The target is an NlpE N-terminal domain-containing protein from Bacteroidota.

Target sequence: MKAFFTILILISSMTVFSQVDKSAGDYLRTLKTDNGDLIEYKLTLNEDGTFIFHSYSNIKQAVPPETNTYGKGKWTVENNVISFFADKQKDIDKKNTLDFTNSKARFITKNPRNKTDQIIKTRLQFLQSDIFWMARIEMFKI

Starting minibinder sequence: DEEEEEKKRFKEHVELYKKQNREIVEKFKDKKEAKKKVEKLLELMMANVLTGTLEDLEKKYEELVQ

All structures and changes in binding described here are predicted, not measured.

The first variant places asparagine at the binder's Tyr17 and leucine at Asn48, and the predicted result is a setback. Tyr17, on the first helix, rests against target Ile59 and Ala62, while Asn48, on the second, only grazes target Phe132 and Trp133. The variant cannot be placed reliably. A small polar side chain would cover Ile59 less well than a ring, but either replacement could be responsible.

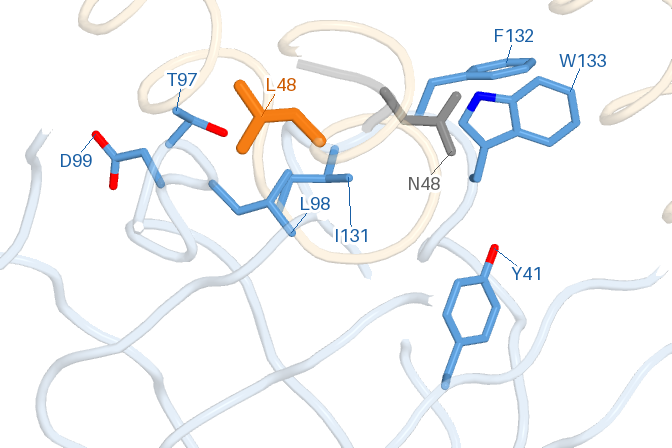
Leucine in place of Asn48, overlaid on the earlier pose near target Phe132 and Trp133, with the old side chain gray, the new one orange and target residues blue. Here and below, any dashes link polar atoms that lie close in one sampled model; only those that persist from model to model count as bonds in the text.

According to the model, isoleucine in place of Glu43 with asparagine in place of Leu50 probably leaves recognition intact. Glu43 lies against target Thr69, whereas isoleucine only brushes Thr69 and Thr97. Position 50, in a binder loop, loses a faint contact with target Phe132. Neither position seems to contribute much in this pose, and the starting design remains the current lead.

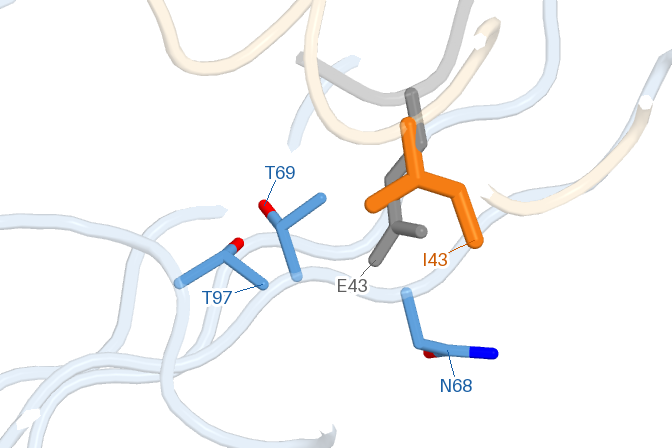
Isoleucine in place of Glu43, beside target Asn68, Thr69 and Thr97.

With threonine in place of Arg9 and phenylalanine in place of Glu43, the binder is expected to bind less readily. Removing Arg9 should ease repulsion from target Arg136, yet no dependable pose emerges. Since isoleucine is tolerated at position 43, the larger ring may crowd target Thr69, although the threonine could also be at fault.

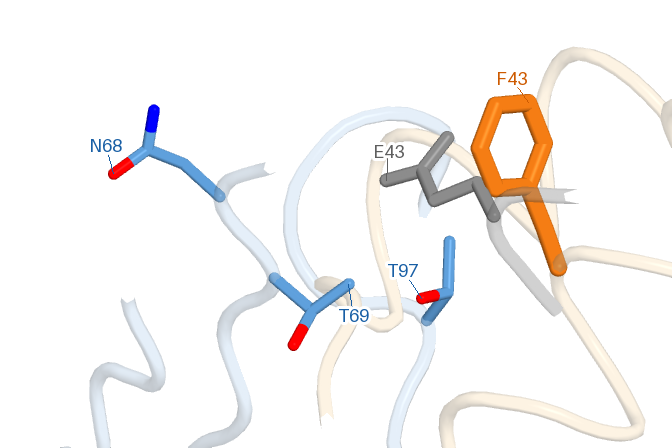
Phenylalanine in place of Glu43, overlaid on the earlier pose near target Thr69 and Thr97.

For proline in place of Tyr17 and arginine in place of Lys18, the computed outcome is a step backward. Both original residues contact target Ile59, and Lys18 also forms a salt bridge with target Asp37. The variant's position is uncertain. Arginine preserves the charge, so suspicion falls on proline, which removes the aromatic ring and interrupts helical hydrogen bonding.

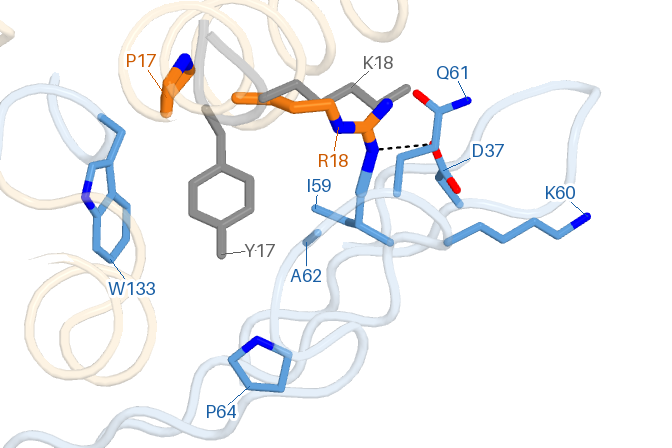
Proline in place of Tyr17 and arginine in place of Lys18, near target Asp37, Ile59 and Ala62.

The model suggests that histidine in place of Phe10 with phenylalanine in place of Tyr17 impairs recognition. Phe10 nestles among target Leu31, Lys32, Thr33 and Ile39, a partly hydrophobic patch that may suit the more polar histidine poorly. Position 17 loses only a hydroxyl, but without a trustworthy pose or separate tests, the two effects cannot be distinguished.

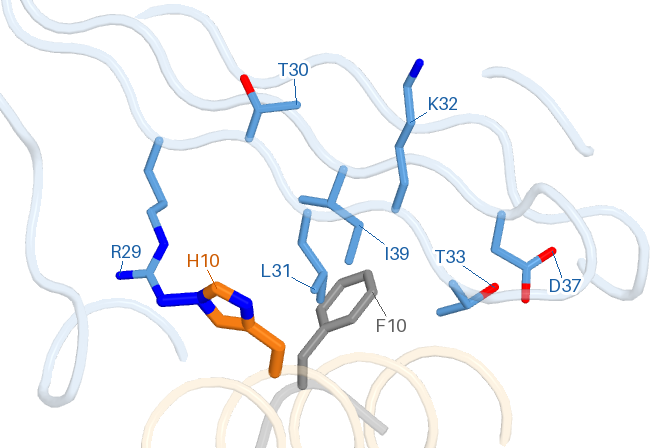
Histidine in place of Phe10, beside target Leu31, Lys32, Thr33 and Ile39.

Given arginine in place of Lys18 and isoleucine in place of Val38, the binder is predicted to bind more readily. Arginine keeps the salt bridge to target Asp37 and exchanges packing against Ile59 for a hydrogen bond to the backbone of target Lys60. Its guanidinium group can engage several partners at once, a plausible source of the gain, since position 38 makes no lasting contact with either side chain. Elsewhere, Val14 reaches target Thr33, while Tyr17, Lys40 and Met46 each lose a contact. This variant becomes the current lead.

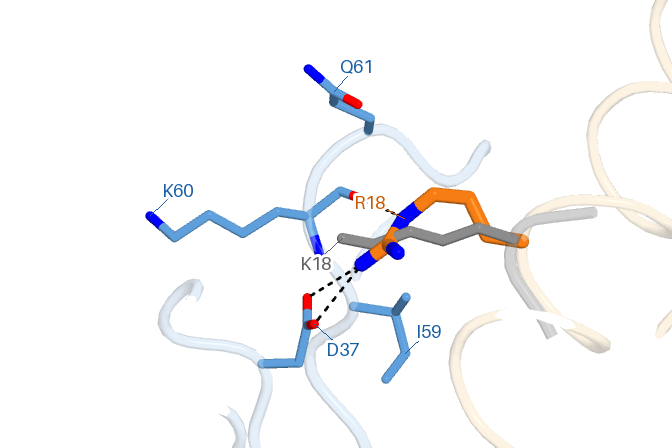
Arginine in place of Lys18, with target Asp37, Ile59 and Lys60.

Aspartate in place of Glu2 with alanine in place of Val49 amounts to a neutral change in the predictions. Position 2 stays clear of the target. Val49 leans on target Ile131, whereas alanine just skims Asp130 and Phe132. Contacts gained by the binder's Glu39, Lys40 and Glu43 may offset that loss. Neither replacement is kept.

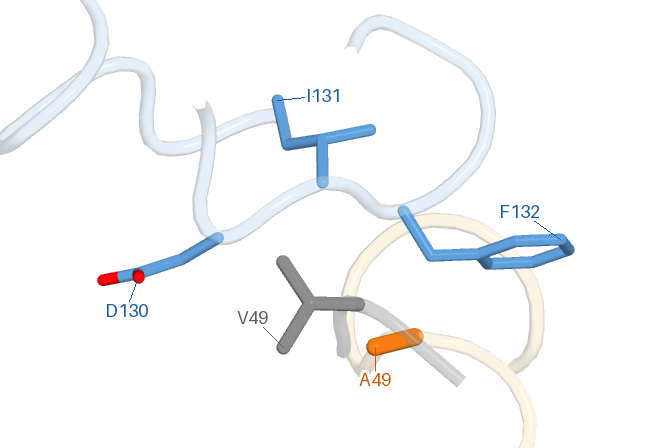
Alanine in place of Val49, near target Asp130, Ile131 and Phe132.

By the model's account, tyrosine in place of Phe10 with leucine in place of Arg18 severely impairs recognition. No convincing pose remains. Leucine can supply neither the salt bridge to target Asp37 nor the hydrogen bond to Lys60, and tyrosine may push a hydroxyl into the patch around target Leu31 and Ile39.

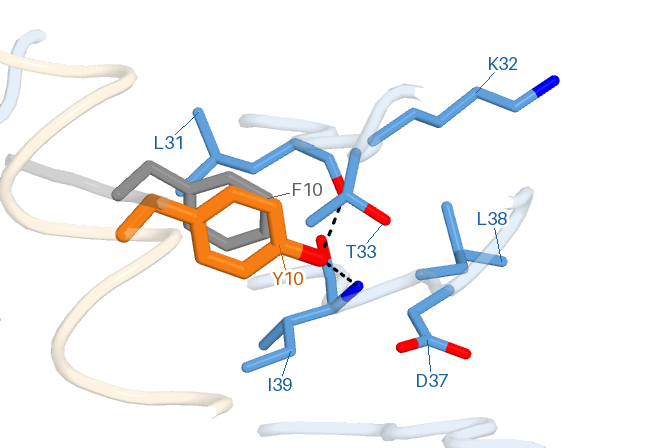
Tyrosine in place of Phe10, among target Leu31, Lys32, Thr33 and Ile39.

Carrying phenylalanine in place of Asn21 and threonine in place of Ala47, the binder is expected to bind far less readily. Asn21 contacts target Ala62 and Val63 and hydrogen-bonds to the Val63 backbone, which a phenyl ring cannot do. Ala47 sits against target Thr97 and Leu98, where a branched side chain may not fit. These remain inferences, as the variant has no well-defined placement.

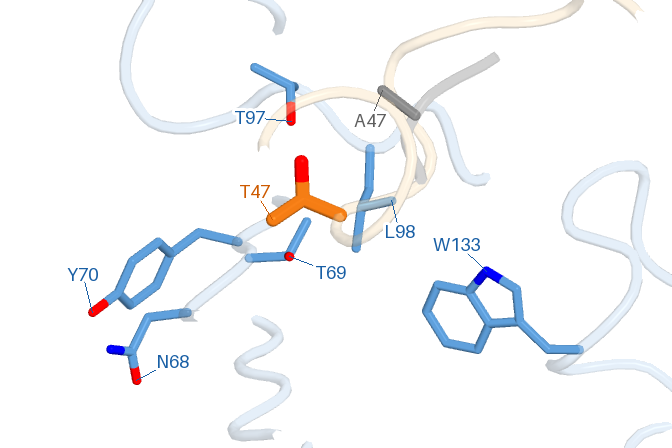
Threonine in place of Ala47, overlaid on the earlier pose near target Thr97 and Leu98.

The prediction for leucine in place of both Asn21 and Val49 is a large setback, again without a reliable pose. Leucine is close to asparagine in size, so the missing hydrogen bond to target Val63 may matter more than bulk. The larger residue at position 49 could also disturb packing against target Ile131.

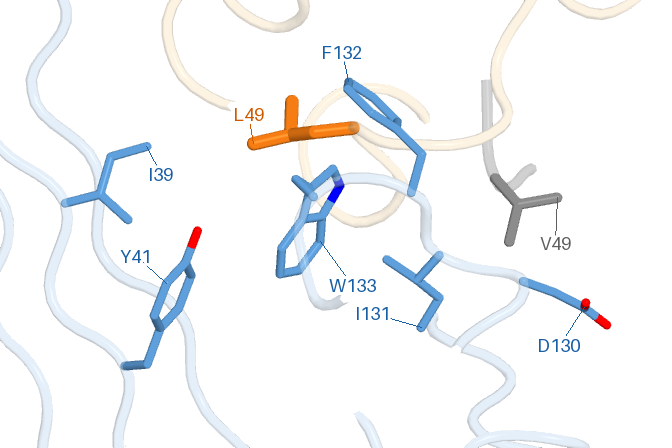
Leucine in place of Val49, overlaid on the earlier pose near target Ile131, Phe132 and Trp133.

In the model, methionine in place of Leu16 with glutamine in place of Arg18 greatly weakens recognition and leaves the pose unresolved. Leu16 has no persistent target contact, making position 18 the likelier cause. Glutamine can donate hydrogen bonds but is uncharged, which suggests that target Asp37 needs a positive partner.

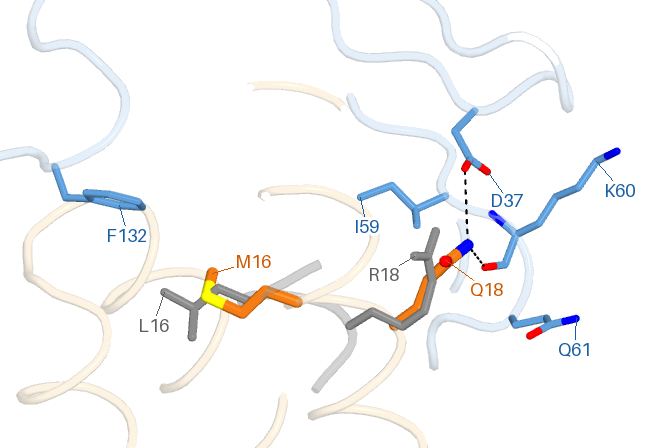
Glutamine in place of Arg18 and methionine in place of Leu16, with target Asp37, Ile59, Lys60 and Phe132.

With alanine in place of Val14 and isoleucine in place of Leu50, the binder is predicted to bind much as before. Val14 touches target Thr33, Asp37 and Ile59, and alanine retains only Asp37. Position 50 loses its slight contact with target Phe132. The binder's Phe10 extends to target Asp37 and Leu38, perhaps compensating. The current lead is unchanged.

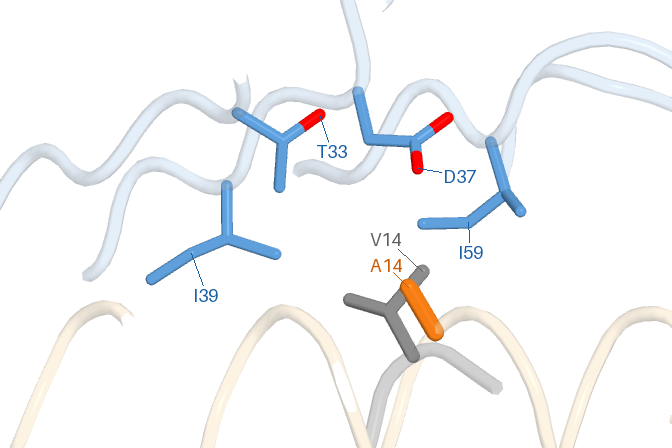
Alanine in place of Val14, near target Thr33, Asp37 and Ile59.

For glutamate in place of Lys11 and glutamine in place of Met46, the computed result is a large improvement. Met46 makes only glancing contacts, whereas glutamine hydrogen-bonds to target Tyr41 and lies against Trp133, an arrangement suited to a long side chain with a polar tip. Lys11 has no stable contact, while glutamate meets target Thr33, despite the like charge of nearby Asp34.

The binder also shifts. Its Lys7 forms a salt bridge with target Asp34, Glu6 reaches target Leu31, and Leu42 meets target Thr67. The second helix now rests on target Phe132 and Trp133. The gain may come from this whole rearrangement and cannot be assigned to one replacement. Both are carried into the new current lead.

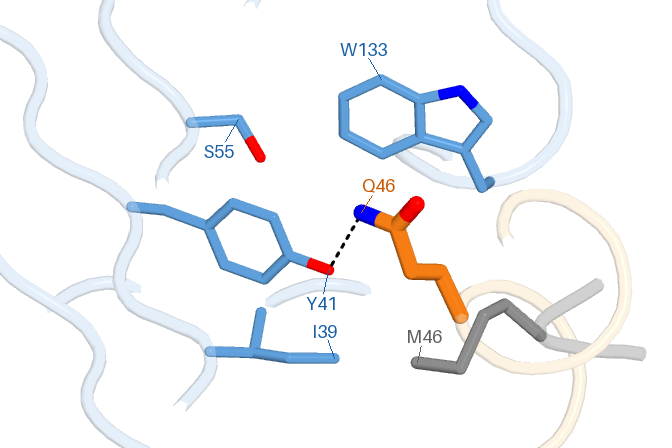
Glutamine in place of Met46, with the old binder overlaid on the new pose, near target Tyr41 and Trp133.

The model indicates that phenylalanine in place of Ile38 with valine in place of Leu50 sharply impairs recognition. Ile38 lightly touches target Val63 and Pro64, and Leu50 now packs against target Arg29, Leu31 and Ile137. The binder moves, and neither new residue holds a contact. Position 50 tolerates change in the earlier pose, but valine may be too short for its role in this one.

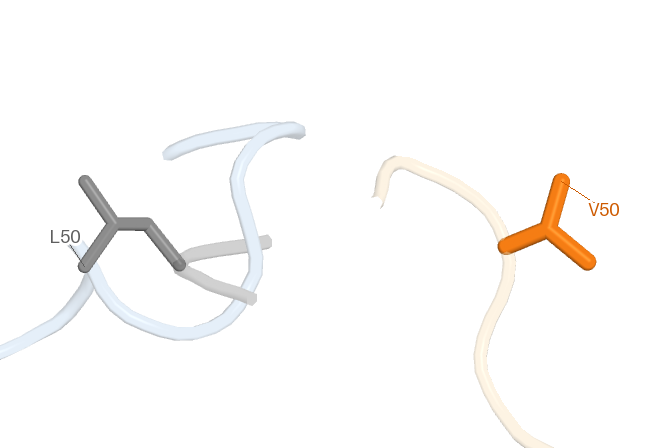
Valine in place of Leu50, with the old binder overlaid on the new pose and no target residue close enough to draw.

Given histidine in place of Lys7 and serine in place of Gln46, the binder is expected to bind much less readily. Histidine reduces the salt bridge with target Asp34 to a hydrogen bond. Serine, probably too short to reach target Tyr41, instead makes a backbone hydrogen bond with Trp133. The pose shifts, separating the binder's Leu42 from target Thr67 and Glu43 from target Phe132.

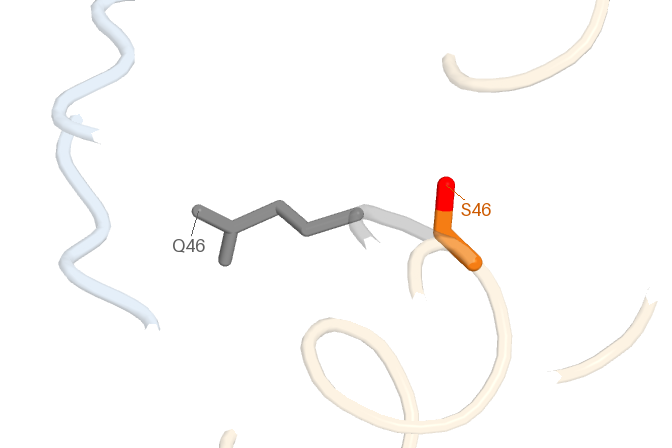
Serine in place of Gln46, with the old binder overlaid on the new pose and no target residue within drawing range.

Lysine in place of Glu11 with threonine in place of Asn21 is a major setback in the predictions. Lysine loses the contact with target Thr33, and as the binder moves, Lys7 parts from target Asp34. Threonine keeps the hydrogen bond to the backbone of target Val63 but trades packing on Ala62 for Val63. Gln46 alone therefore does not secure the pose against these changes. Glu11 may help hold it, though the threonine prevents a clean attribution.

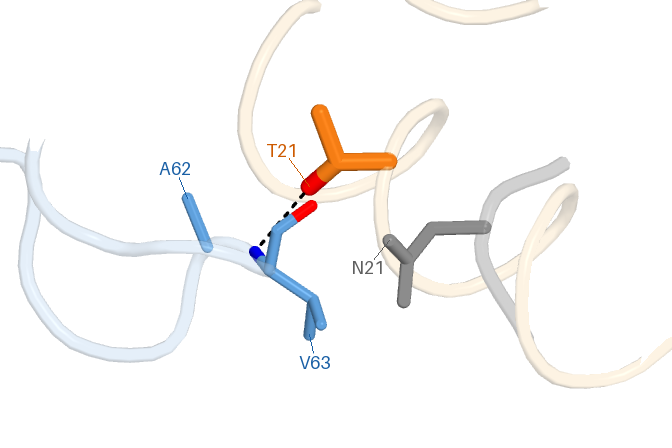
Threonine in place of Asn21, with the old binder overlaid on the new pose, beside target Ala62 and Val63.

The best design overall carries Glu11, Arg18, Ile38 and Gln46. It has a confidently modelled interface and is predicted to bind far better than the starting design.

Final sequence: DEEEEEKKRFEEHVELYRKQNREIVEKFKDKKEAKKKIEKLLELMQANVLTGTLEDLEKKYEELVQ

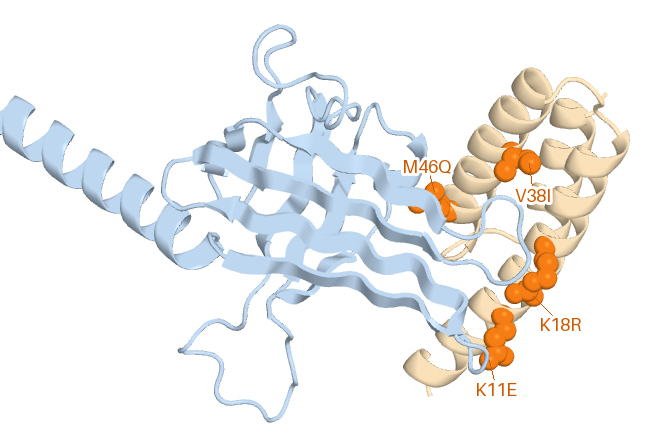
The final complex, with the target pale blue, the binder pale orange and side chains that differ from the start as orange spheres.

On the binder's first helix, the predictions favor phenylalanine at position 10 against target Leu31 and Ile39, arginine at 18 for target Asp37 and the Lys60 backbone, and asparagine at 21 for the Val63 backbone. They also favor keeping Tyr17 against target Ile59 and Glu11 against Thr33, with Glu6 and Lys7 pairing with target Arg29 and Asp34. Further along, they favor glutamine at 46 to reach target Tyr41, a second helix seated on target Phe132 and Trp133, and leucine at 50 against target Leu31 and Ile137.

Because every replacement is tested in a pair, the cautions are provisional. The predictions disfavor polar rings at position 10, proline at 17, uncharged residues at 18, hydrophobic residues at 21, and shorter side chains at 46 or 50 in the final pose.